# Mutating a nanobody against ribosomal protein bS20

The target is bS20, a protein of the bacterial small ribosomal subunit. The site is a mostly helical surface where lysines and arginines lie alongside an acidic pair and small nonpolar residues.

Target sequence: MRNRMNKSKMKTVIHKLDEAVAAGSSDEAKEALRKAISVVAKTASKGTIHKKNASRKISRLTKRVNAMTAAA

Starting nanobody: QVQLVESGGGLVQAGGSLRLSCAASGFTVIDNYMYWYRQAPGKEREWVAAIIKLSGKTRYADSVKGRFTISRDNAKNTVYLQMNSLKPEDTAVYYCNVLVFDGDDGPDEYWGQGTQVTVSA

Here is the predicted structure of the unmutated complex.
């Protein structure tokens, strides 16, 4: 199930980002964001999710991390 | 459907206290990282506090450590922010927030409508 594996990988990297932001760890959150952007973009290029959905996820995740790093 | 409703904001004198509530529906607060953010006039939204899913451990922005406490009541599916020793610079709209992993295309981000906190000198 190639699409299910691709969506699972995307969920995993975003979960790690959520964990890093909740921990208040700026360096970990920045690294997790870079990984999440890469995986979400790759998932869209494989056709597993629509490119507009991927762009929206990336934008929202970026804003979450920026709001945390500015406060830390 | 996921919904977050904040309440408890108001006008308070510096040094005072307020308790904010975030009533959640459509998901279970214990199973998720729950957040408070705030946005002051003319500023970007900033992270304030988080409570860790399951364990209930808490994290805070440096600007609020020792003054603010995030907590949850799992039976009421509600998150709280107890704000003590309030300062004029705490004036902001306070938002409750969650990422919910509830579908194949998730996670989806949800925000409440916000509640205004105004701290007068």

All structures and outcomes here are computed predictions, not experimental measurements. Numbering runs sequentially along each chain, without an antibody scheme. Mutations are always in the binder, and the starting design is the first running best.

1. Arg59Val/Leu99Lys/Gly106Arg/Glu109Trp alters CDR2 and CDR3. On the target, Arg59 touches Ala23, Leu99 meets Asp18 and Arg64, Gly106 grazes Met10, Lys11 and Lys57, and Glu109 forms a salt bridge with Arg64. If these mutations are made, the binder is predicted to bind far worse. No reliable pose emerges. Removing the salt bridge while placing lysine near target Arg64 may be responsible.

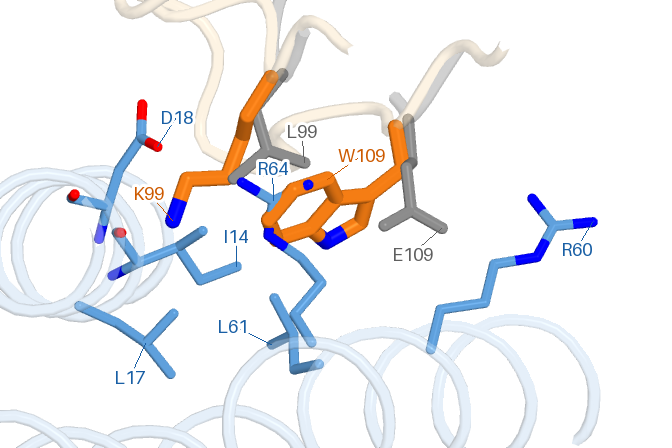
Leu99Lys/Glu109Trp overlaid on the earlier pose, with old side chains gray, new ones orange, and target Asp18, Arg60 and Arg64 blue. These views use one predicted model apiece and draw its polar contacts as dashes; only those that persist from model to model count as bonds in the text.

2. Arg59Val alone replaces the CDR2 arginine resting on target Ala23. The variant is predicted to be on par with the running best and is not kept. Valine still touches Ala23, so the charge seems dispensable, and the loss in step 1 probably involves the CDR3 mutations.

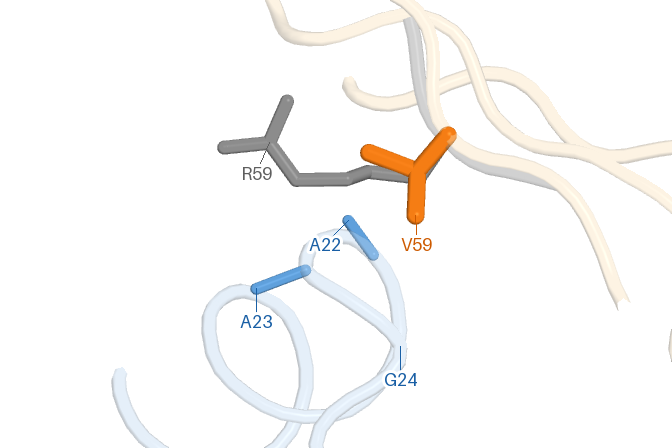
Arg59Val beside target Ala22, Ala23 and Gly24.

3. Tyr33His/Asp104Ser changes a CDR1 tyrosine lying against target Asp18, Glu19 and Ala22, and a CDR3 aspartate skimming target Lys7 and Lys11. The pair yields a tighter predicted binder, which becomes the running best. His33 keeps those contacts and adds a hydrogen bond to Glu19, while Ser104 only brushes Lys7. Binder Lys53 gains a salt bridge to Glu19, although binder Asp105 loses a backbone hydrogen bond to target Lys57. Better pairing with Glu19 is a plausible cause, but neither mutation is tested alone.

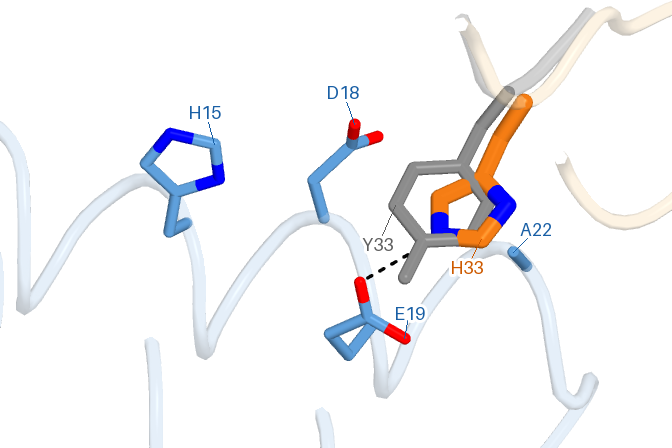
Tyr33His beside target Asp18, Glu19 and Ala22.

4. Tyr35Asp replaces a CDR1 tyrosine that packs against target Val21 and Ala22 and hydrogen-bonds to the Asp18 side chain and the backbones of Asp18 and Ala22. Against the running best, the variant is predicted to bind far more weakly. It cannot be placed with confidence. Aspartate is probably too short to make these contacts and may repel Asp18.

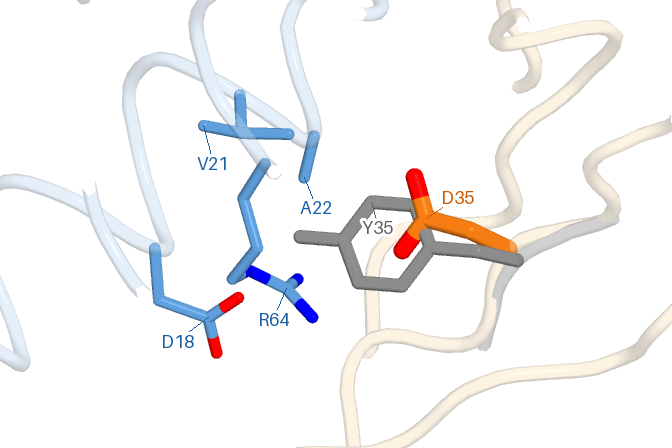
Tyr35Asp overlaid on the earlier pose, near target Asp18, Val21 and Ala22.

5. Leu99His/Pro107Trp changes two CDR3 residues: Leu99 touches target Asp18, and Pro107 sits on target Ile14 with a backbone hydrogen bond to Lys57. Carrying both, the binder is expected to be much weaker than the running best. Its binding geometry is uncertain. The larger rings may crowd the helices, and losing proline may loosen the loop.

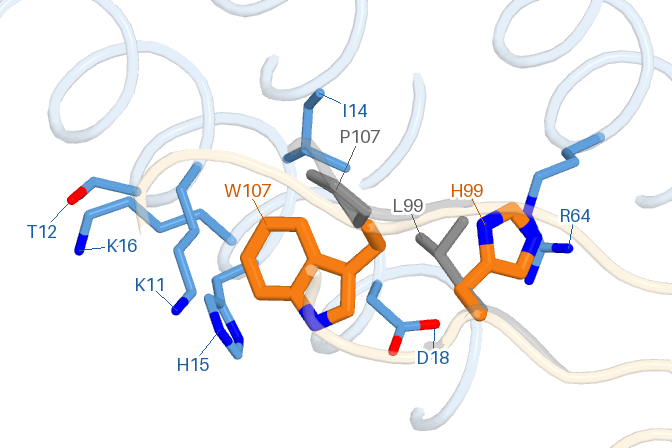
Leu99His/Pro107Trp overlaid on the earlier pose, near target Ile14, Asp18 and Arg64.

6. His33Tyr/Tyr35Phe/Gly103Thr/Ser104Ile alters the CDR1 residues that hydrogen-bond to target Glu19, Asp18 and Ala22, plus two CDR3 residues lightly touching target Lys11 and Lys7. In silico, affinity declines sharply relative to the running best. No dependable complex is obtained. Phenylalanine lacks the hydrogen-bonding hydroxyl of Tyr35, a possible cause that cannot be separated from the other changes.

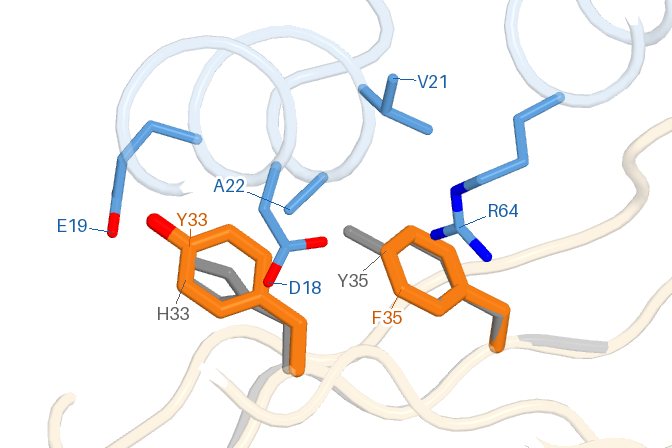
His33Tyr/Tyr35Phe overlaid on the earlier pose, near target Asp18, Glu19 and Ala22.

7. Lys53Gly replaces the CDR2 lysine that forms a salt bridge with target Glu19. If it is made, the binder is predicted to bind far worse. Gly53 has no stable target contact, and binder Asp105 regains its backbone bond to target Lys57 without making up the loss. The charge pair appears important, though glycine may also make CDR2 too flexible.

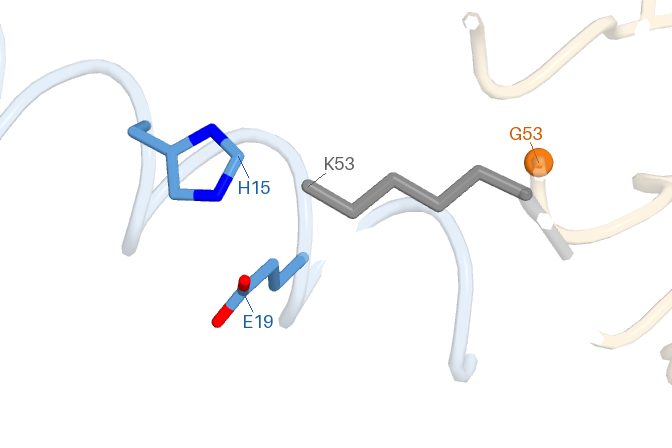
Lys53Gly beside target His15 and Glu19.

8. Ile52Gln changes a CDR2 residue in contact with target Ala22. The result is a better predicted binder, and it becomes the running best. Gln52 still rests on Ala22, while binder Pro107 loses its backbone bond to target Lys57. These contacts do not explain the gain.

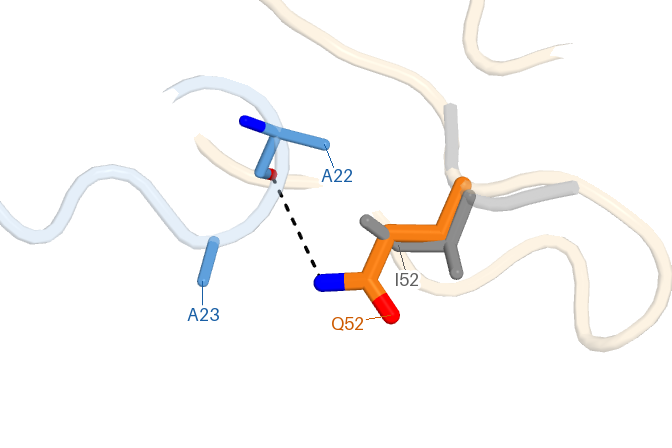
Ile52Gln beside target Ala22 and Ala23.

9. Tyr35Ser/Leu99Lys/Phe101Asp/Pro107Val replaces four residues facing one target helix. Tyr35 and Leu99 meet its Asp18, Phe101 covers Ile14, His15 and Asp18, and Pro107 touches Ile14. The set yields a far looser predicted binder, with no convincing pose. Losing the tyrosine's hydrogen bonds together with much nonpolar packing is the likely reason.

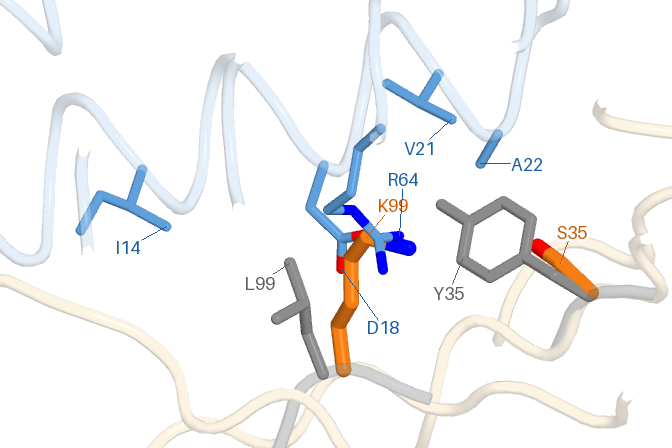
Tyr35Ser/Leu99Lys overlaid on the earlier pose, near target Asp18, Ala22 and Arg64.

10. Phe101Trp enlarges the CDR3 ring lying on target Ile14, His15 and Asp18. The variant and the running best are predicted to bind about the same, so it is not kept. Trp101 contacts target Lys11, Ile14 and His15, suggesting that this patch accepts either aromatic ring.

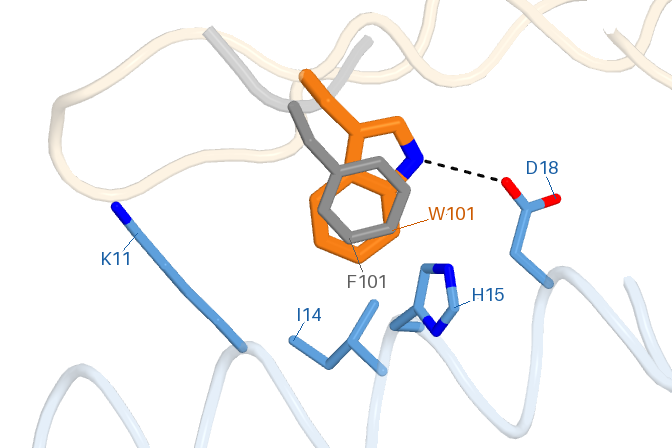
Phe101Trp beside target Lys11, Ile14, His15 and Asp18.

11. His33Asn/Ser104Asp replaces the histidine bonded to target Glu19 and a serine that now makes a backbone hydrogen bond to target Lys11. Carrying both, the binder is computed to be little different from the running best, which stays. Asn33 hydrogen-bonds to target Asp18 and Glu19, and Asp104 makes a backbone bond to target Lys7. Asparagine may simply serve as another donor to the acidic pair.

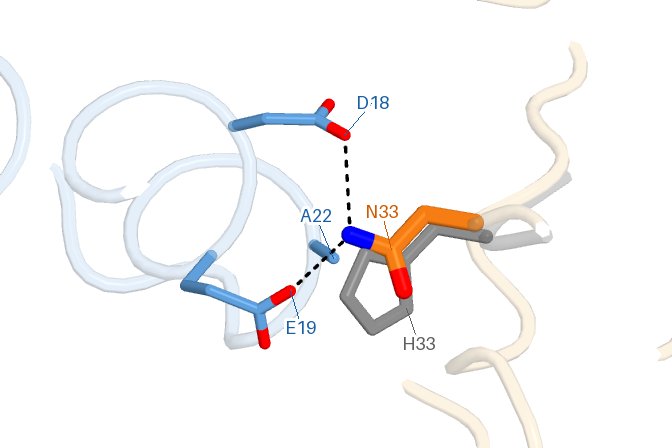
His33Asn beside target Asp18, Glu19 and Ala22.

12. Ile30Ser/Phe101Trp/Gly103Asp/Asp108Gln changes one CDR1 and three CDR3 positions. Ile30 and Asp108 have no lasting target contact, Phe101 covers target Ile14, His15 and Asp18, and Gly103 grazes target Lys11. In silico, affinity improves, and the variant becomes the running best. On the target, Trp101 now packs against Met10, Lys11 and Ile14, Asp103 makes a backbone bond to Lys7, and Gln108 brushes Lys57, while Ser30 stays clear. Framework Trp47 and Asp62 gain contacts with target Ala71, though His33 and Trp47 lose hydrogen bonds to target Glu19 and Ala67, respectively. Since Phe101Trp alone is neutral, the gain probably needs at least one other mutation, perhaps the acid placed near the target's lysines.

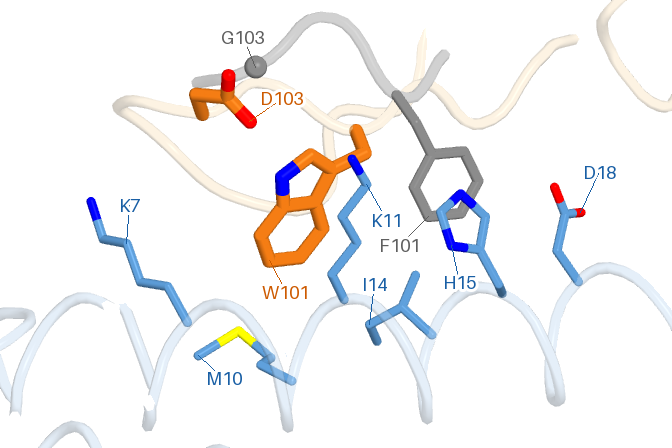
Phe101Trp/Gly103Asp beside target Lys7, Met10, Lys11 and Ile14.

13. Tyr35Asp/Asn97Glu changes the tyrosine bonded to target Asp18 and Ala22 and a CDR3 asparagine hydrogen-bonded to target Arg64. If both are made, the binder is expected to bind far worse. No trustworthy pose results. Glutamate could in principle pair with Arg64, but it does not rescue Tyr35Asp, which is already damaging alone.

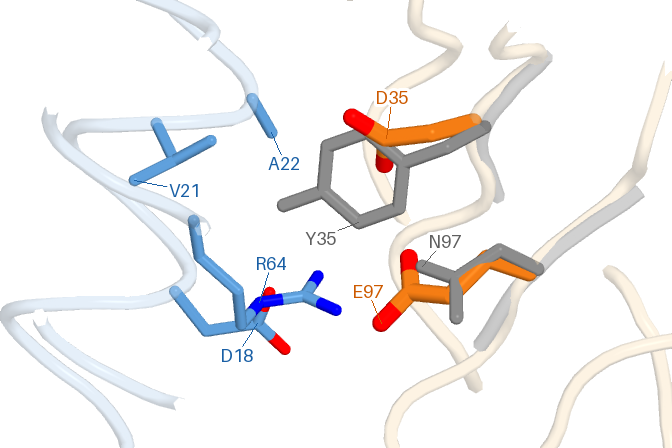
Tyr35Asp/Asn97Glu overlaid on the earlier pose, near target Asp18, Ala22 and Arg64.

14. Tyr35Ile/Ala50Ile/Gln52Asn/Arg59Gly alters the residues around the end of a target helix. Tyr35, Ala50 and Gln52 touch its Ala22, while Gln52 and Arg59 touch Ala23, the arginine also bonding to that backbone. The prediction is a much poorer binder than the running best, with no well-defined placement. Lost hydrogen bonds and crowding at position 50 may both contribute.

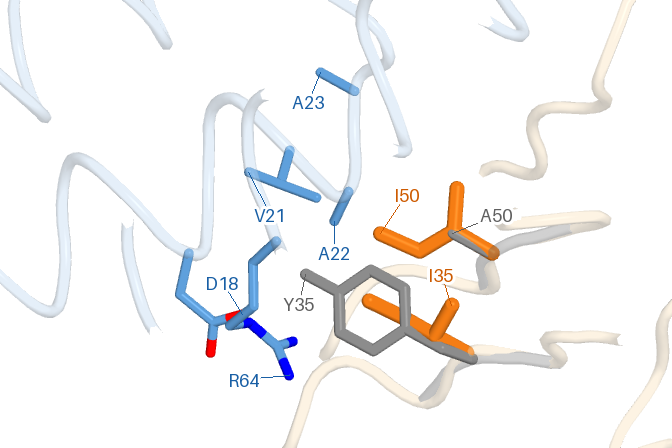
Tyr35Ile/Ala50Ile overlaid on the earlier pose, near target Asp18, Val21, Ala22 and Ala23.

15. Tyr35Met/Arg59Gly replaces the tyrosine hydrogen-bonded to target Asp18 and Ala22 and the arginine bonded to target Ala23. The pair yields a looser predicted binder. Met35 packs against target Val21, Ala22 and Arg64 without hydrogen bonds, Gly59 only skims Ala22 and Ala23, and the framework loses its contacts with target Ala71. The decline is milder than with the other Tyr35 variants, perhaps because flexible methionine preserves some packing.

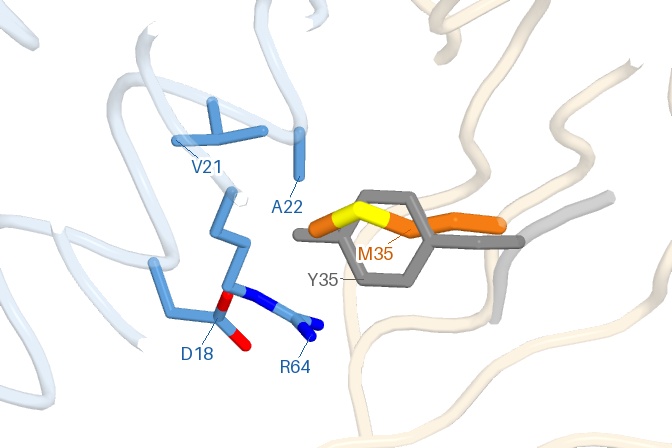
Tyr35Met beside target Asp18, Val21, Ala22 and Arg64.

16. His33Ala/Ala50Leu/Gln52Ser/Leu99Phe spans all three CDRs. On the target, His33 touches Asp18, Glu19 and Ala22, Ala50 and Gln52 meet Ala22, and Leu99 lies against Asp18 and Arg64. Against the running best, the variant is predicted to bind far more weakly. Its contacts cannot be reliably assigned. Enlarging two side chains while shrinking two others may spoil the fit to the helix.

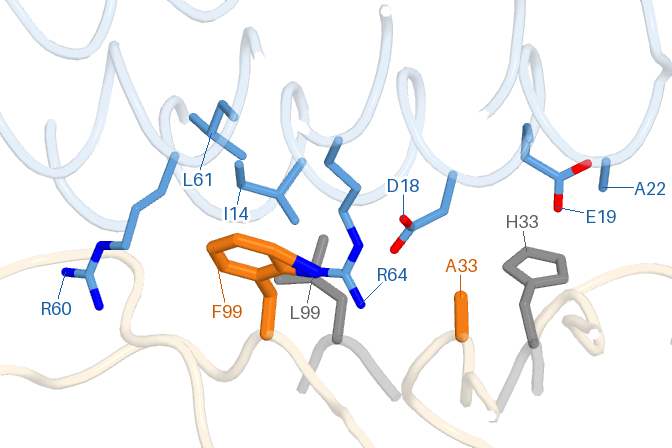
His33Ala/Leu99Phe with target Asp18, Glu19, Ala22 and Arg64.

The best design overall comes from step 12 and carries Ile30Ser/Tyr33His/Ile52Gln/Phe101Trp/Gly103Asp/Asp104Ser/Asp108Gln. It is predicted to bind far better than the starting nanobody, and its interface is modelled with confidence.

Final sequence: QVQLVESGGGLVQAGGSLRLSCAASGFTVSDNHMYWYRQAPGKEREWVAAIQKLSGKTRYADSVKGRFTISRDNAKNTVYLQMNSLKPEDTAVYYCNVLVWDDSDGPQEYWGQGTQVTVSA

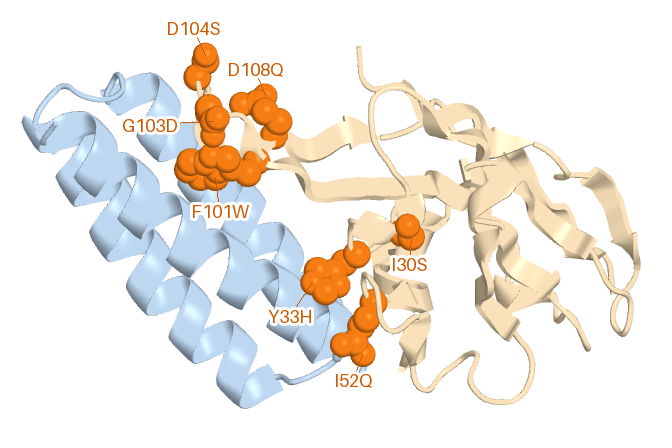
The final complex, with the target pale blue, the binder pale orange and side chains that differ from the start as orange spheres.

The predictions favor a binder centered on target Asp18, Glu19 and Ala22. The clearest requirements are tyrosine at binder position 35, which combines packing with hydrogen bonds, and lysine at 53, near Glu19. Histidine or asparagine appears to suit position 33, glutamine is preferred to isoleucine at 52, and position 59 tolerates valine in the starting design.

In CDR3, the favored design has an aromatic ring at 101 and proline at 107 over target Ile14, small polar or acidic residues at 103 to 105 near target Lys7 and Lys57, and Asn97, Leu99 and Glu109 around target Arg64. Framework Trp47 covers target Ala67, Met68 and Ala71, though no mutation tests it.

The predictions argue against replacing Tyr35, notably with aspartate, and against reducing Lys53 to glycine. Bulk at positions 50, 99 or 107, positive charge at 99 and loss of Glu109 also look unfavorable, although that evidence comes only from combined mutations.